Fitting an antibody Fv to a Deinococcus N-acetyltransferase domain

The surface covered by the antibody centred on a helix that presented leucines beside charged and polar side chains, with loops and a further helical patch at its edges. It belonged to an N-acetyltransferase domain-containing protein from Deinococcus. All structures and binding outcomes here were computed, and none was measured.

Target sequence: MYVGFLASTQGGEVVAGAGLLVLEWGPSRGDPQPYRARVVNIWTHPDWRRQGLAREGVLACLDAARQRGVTRLSLGTTAAAQGLYASLGFRGSATEMTLVL

Starting Fv: VH: DVQLQESGPSLVKPSQTLSLTCSVTGDSIADYAWSWIRKFPGNRLEYMGYVKDERNIYYNPSLKSRISITRDTSKNQYYLDLNSVTTEDTATYYCANRVLSYWGQGTLVTVSA VL: DIVLTQSPATLSVTPGNSVSLSCRASQSIGVFLHWYQQKSHESPRLLIKYASIRESGIPSRFRGRGRGTRFRLSINSVETEDFGMYFCQQAVRRPPTFGGGTKLEIK

The prefixes H: and L: mark the antibody's heavy and light chains, and target residues have no prefix. Numbering is sequential along each chain. Every round began from the best design so far, called the parent, and only improvements were carried forward.

In round 1, H:A33G/H:R55Q/L:R94Q appeared strongly detrimental to predicted binding. H:A33 had made a backbone-to-backbone hydrogen bond with Q67, H:R55 had rested against P32 and P34, and L:R94 had grazed T71. The variant could not be placed reliably. Glycine may have loosened the bonded backbone, or glutamine may have covered the prolines less well.

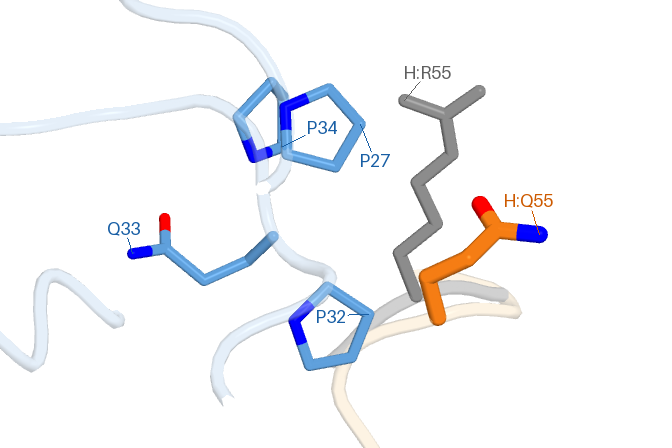
H:R55Q is overlaid on the parent's pose near P32, Q33 and P34, with the old side chain gray, the new one orange and target residues blue. Dashes in these pictures mark polar contacts in a single prediction; only those that persist from model to model count as bonds in the text.

Round 2, H:D31T/H:Y32F, was a predicted regression from the parent. H:D31 had only brushed R68, while H:Y32 had lain against Q67 and R68. No dependable pose emerged. Phenylalanine kept the ring but lacked a hydroxyl, which might have mattered beside these polar residues.

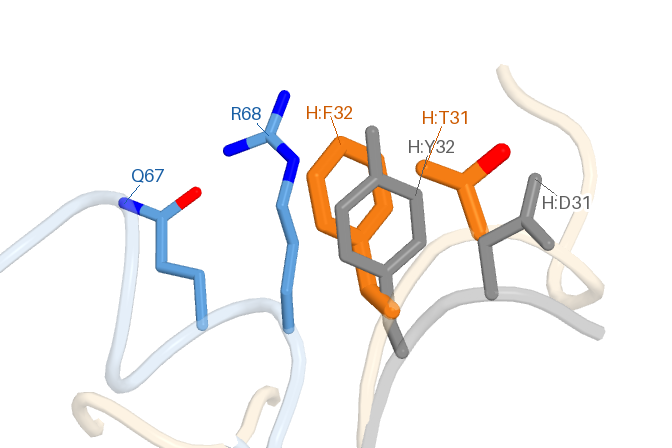
H:D31T and H:Y32F are shown with Q67 and R68.

With L:S52D/L:I53L in round 3, modelled affinity improved, and the variant became the parent. Serine had scarcely reached R55, whereas aspartate formed a salt bridge with it. Leucine preserved the isoleucine's packing on L59 and extended it to E56. Either charge pairing or broader packing could have supplied the gain.

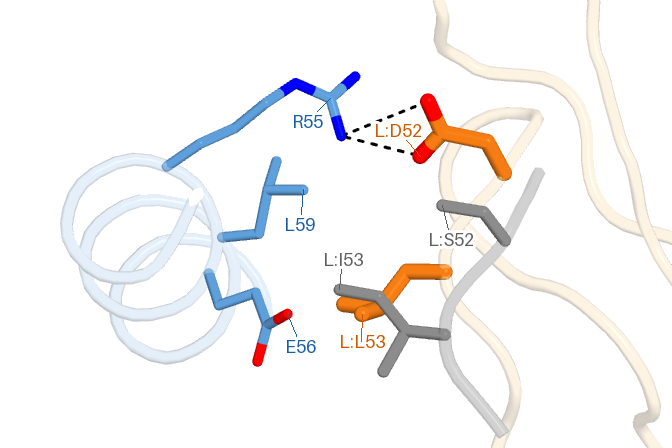
L:S52D and L:I53L are shown with R55, E56 and L59.

In round 4, the H:Y32N/H:N56Q variant was severely impaired in predicted binding. H:N56 had touched Q33 and hydrogen-bonded to the G69 backbone, and the H:Y32 ring had covered Q67 and R68. With no trustworthy pose to inspect, lost aromatic packing and an overlong amide both remained possible causes.

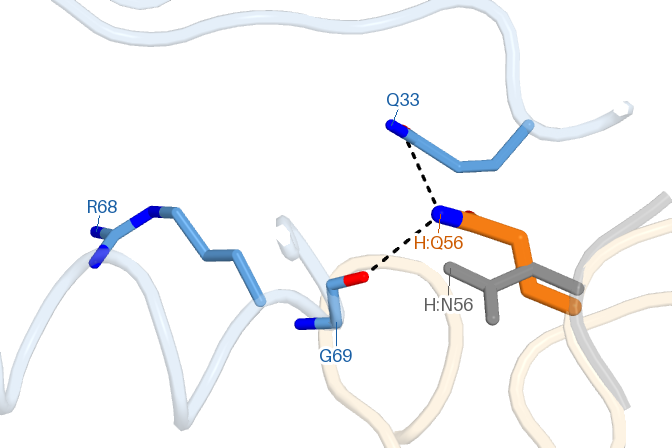
H:N56Q is shown with Q33, R68 and G69.

In round 5, H:N56E/L:Y50W appeared highly detrimental in the model, leaving no well-defined complex. L:Y50 had packed against L59, L62 and D63 while hydrogen-bonding to D63 and R66. Tryptophan, larger and without a hydroxyl, probably could not do both jobs. Glutamate also put a charge where H:N56 had met the G69 backbone.

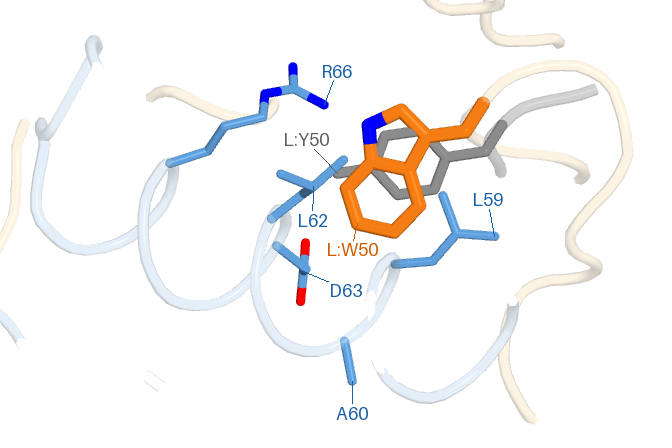
L:Y50W is shown with L59, L62, D63 and R66.

Round 6, H:N56S/L:L53F, brought essentially no predicted change and was not kept. Serine gave up Q33 and the G69 bond but touched Y35, while phenylalanine covered E56 and L59 as leucine had. New hydrogen bonds from H:K52 to the R68 backbone and from H:D53 to Y35 may have offset the loss.

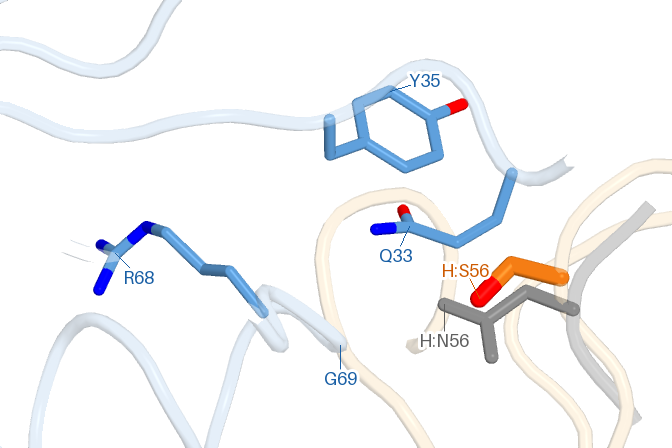
H:N56S is shown with Q33, Y35, R68 and G69.

With H:K52Y/H:V99Y in round 7, computed affinity fell far below the parent's. The lysine had packed against R68 and the valine against R66 and Q67. Two bulky rings may have crowded this end of the helix, although the pose was too uncertain to show it.

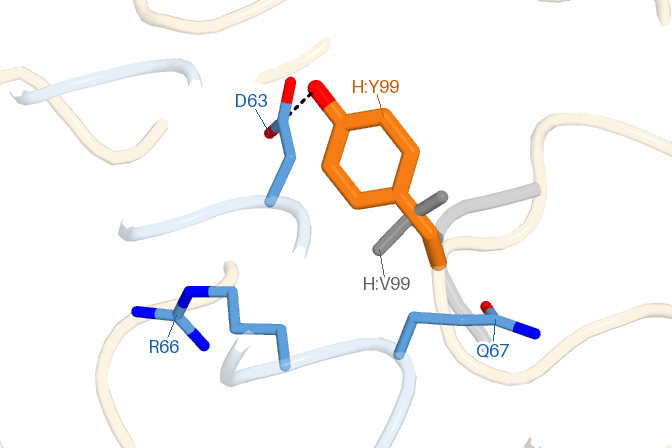
H:V99Y is shown with D63, R66 and Q67.

In round 8, the H:A33N/L:R94S variant was predicted to bind less well. Asparagine preserved the backbone bond to Q67, while serine lost the faint T71 contact. H:K52 traded packing on R68 for a bond to its backbone, and H:N97 and H:R98 gained contacts with Q67. These changes did not readily explain the decline.

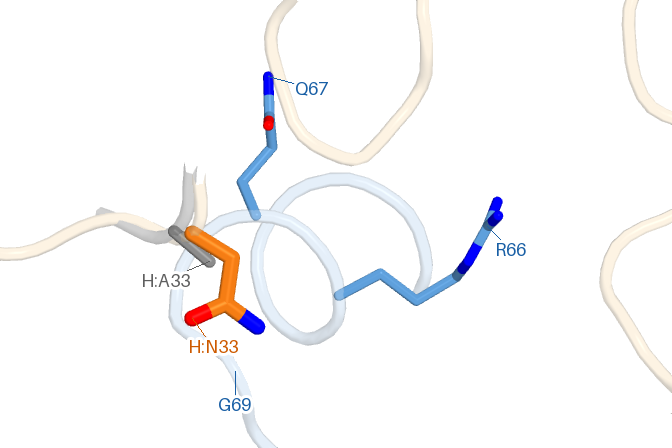
H:A33N is shown with R66, Q67 and G69.

In round 9, H:R98N/H:V99T/L:G30L appeared beneficial to modelled binding, and all three mutations were kept. H:R98 had packed against R66 and Q67, holding its positive charge near that of R66. Neutral asparagine instead hydrogen-bonded to the R66 backbone. Threonine added D63 to the valine's contacts, leucine skimmed L88 and G89 where glycine had made no steady contact, and H:K52 bonded to the R68 backbone. Relief of repulsion was a plausible contributor, but it was not tested alone.

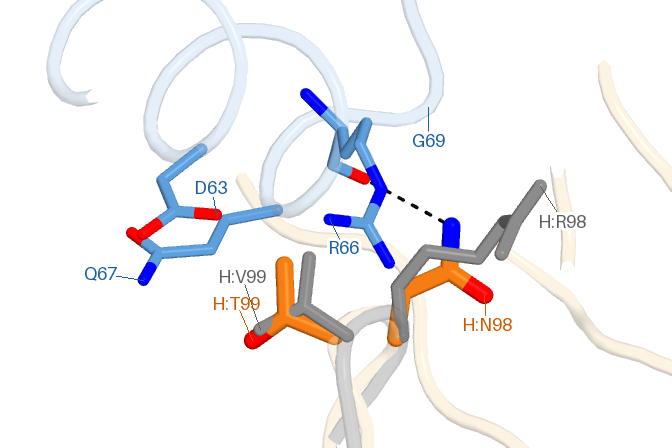
H:R98N and H:V99T are shown with D63, R66, Q67 and G69.

Round 10, H:N98E/H:T99Y/L:Y50F, was a large predicted regression, with no reliable pose. It replaced the asparagine bonded to R66, put a ring where threonine had fitted against the helix, and removed the hydroxyl facing D63 and R66. Any attraction between glutamate and R66 was evidently too little to compensate.

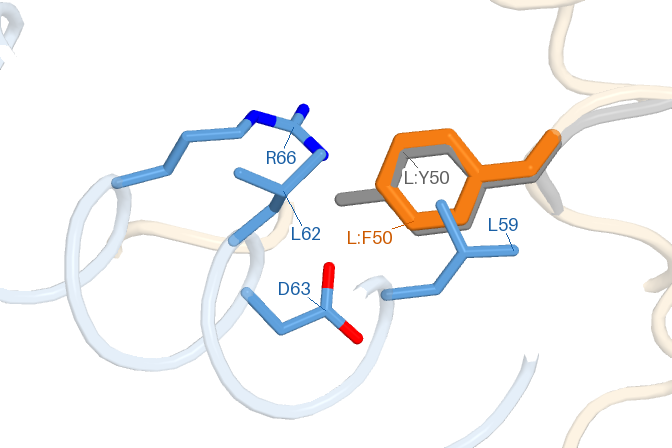
L:Y50F is overlaid on the parent's pose beside L59, L62, D63 and R66.

With H:K52R/L:V31Y in round 11, expected affinity rose, giving a new parent. Valine had only grazed R55 and L88, but tyrosine lay against L59 and L88 and hydrogen-bonded to the L88 backbone, apparently suiting a nonpolar patch with a polar edge. Arginine kept the R68 backbone bond and shifted its packing from R68 to Y35. H:D53 and H:N56 also settled against Y35, and L:R67 bonded to the S87 backbone. The two mutations' contributions could not be separated.

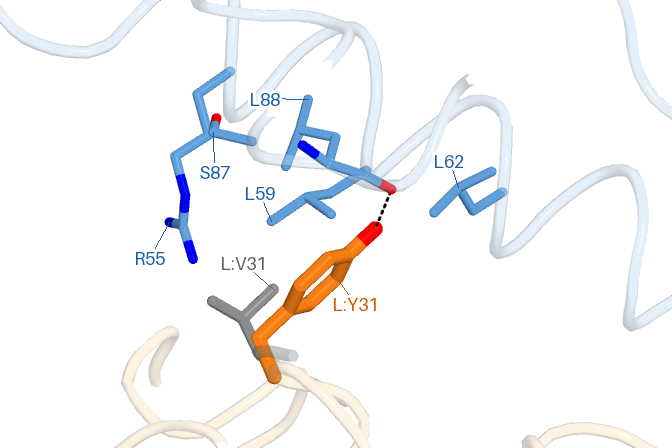
L:V31Y is shown with R55, L59, S87 and L88.

In round 12, the L:Y31R/L:L53D variant was greatly impaired in computed binding and had no credible pose. Both original residues had covered L59, with tyrosine also reaching L88 and leucine E56. Charges probably suited the target's leucines poorly, and E56 may have repelled the aspartate.

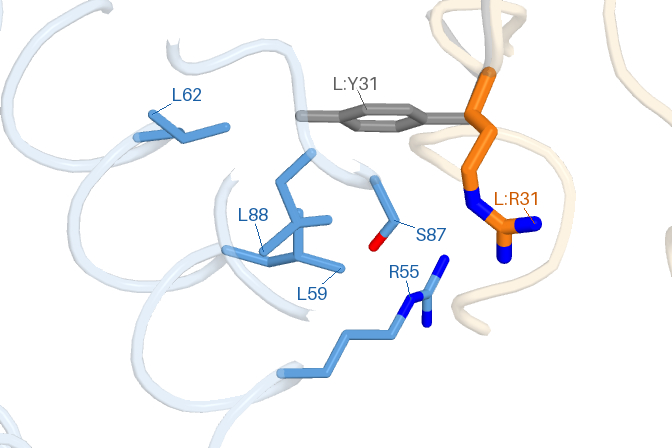
L:Y31R is overlaid on the parent's pose beside R55, L59 and L88.

In round 13, L:Y50L/L:R94K appeared detrimental to predicted binding. Leucine still touched L59 and L62 but lost the tyrosine's interactions with D63 and R66, and lysine made no steady contact in place of the slight one with T71. H:T99 slipped from D63 and L:L53 from E56, although L:H34 gained a hydrogen bond to R66. Nonpolar packing alone thus seemed an incomplete substitute for tyrosine.

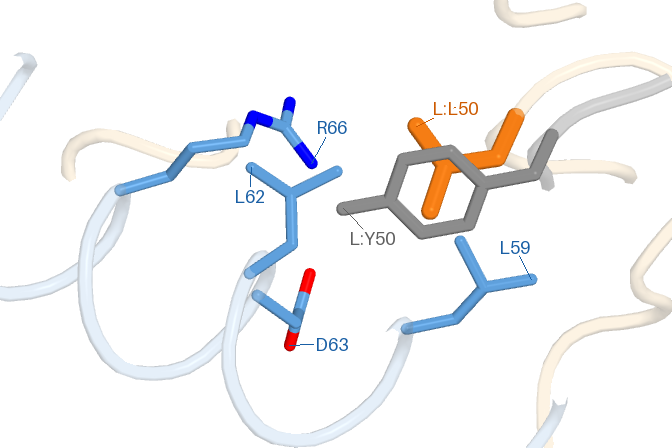
L:Y50L is shown with L59, L62, D63 and R66.

Round 14, H:D53N/L:Y50F/L:D52N, was a steep regression in the model, and the complex could not be confidently placed. H:D53 had packed against and hydrogen-bonded to Y35. The light-chain mutations removed the hydroxyl serving D63 and R66 and the charge paired with R55, so several polar links may have weakened together.

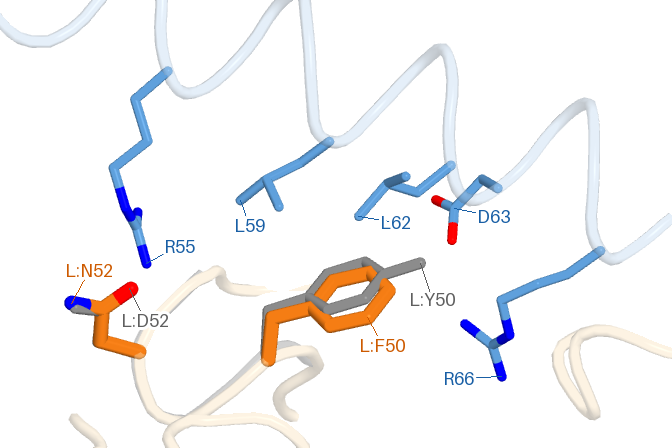
L:Y50F and L:D52N are overlaid on the parent's pose beside R55, D63 and R66.

With H:D31A/L:K49R in round 15, predicted affinity diminished. Alanine brushed R68 as aspartate had, and arginine preserved the lysine's salt bridge to D63. The contacts offered no explanation.

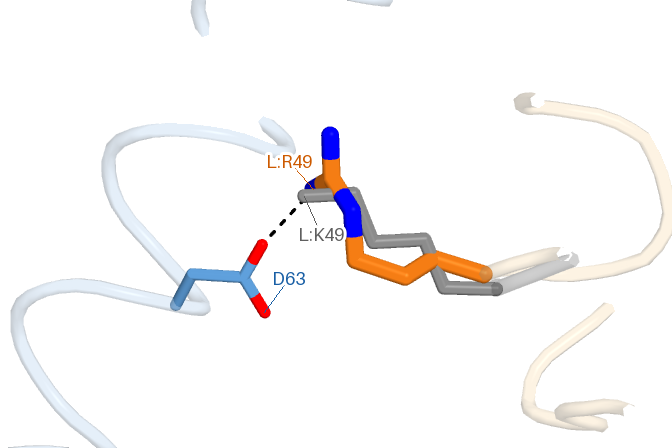
L:K49R is shown with D63.

The best design was therefore the one from round 11, predicted to bind far better than the start. It carried H:K52R/H:R98N/H:V99T and L:G30L/L:V31Y/L:S52D/L:I53L.

Final Fv: VH: DVQLQESGPSLVKPSQTLSLTCSVTGDSIADYAWSWIRKFPGNRLEYMGYVRDERNIYYNPSLKSRISITRDTSKNQYYLDLNSVTTEDTATYYCANNTLSYWGQGTLVTVSA VL: DIVLTQSPATLSVTPGNSVSLSCRASQSILYFLHWYQQKSHESPRLLIKYADLRESGIPSRFRGRGRGTRFRLSINSVETEDFGMYFCQQAVRRPPTFGGGTKLEIK

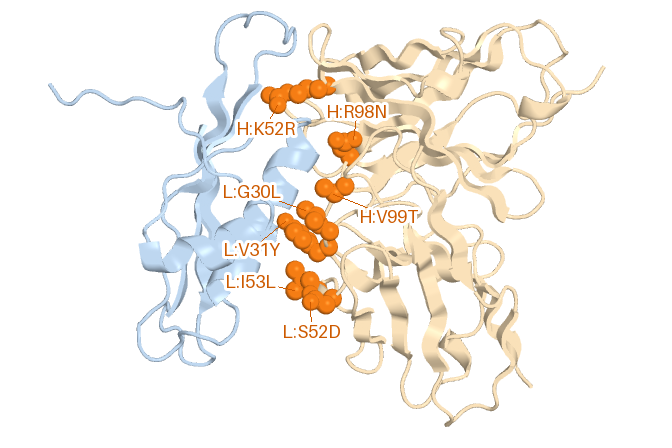
The final complex is shown with the target pale blue, the binder pale orange and the side chains that differ from the start as orange spheres.

Overall, the predictions favored a binder that covered the target's leucines and complemented the charges around them. L59, L62 and L88 took aromatic or aliphatic partners in L:Y31, L:F32, L:Y50 and L:L53, while L:D52 paired with R55 and L:K49 with D63. L:Y50 also hydrogen-bonded to D63 and R66, and every variant lacking it fared worse, though each carried other mutations.

From R66 to G69, the predictions favored hydrogen bonds to the target backbone, supplied by H:N98, H:A33, H:R52 and the more replaceable H:N56. The H:Y32 ring and the compact H:T99 packed alongside, and H:R52 and H:D53 engaged Y35. The changes to avoid, inferred from combined mutations, were a positive charge beside R66, a bulky ring in place of H:T99, charged side chains over L59 and L88, and the loss of H:Y32 or L:Y50.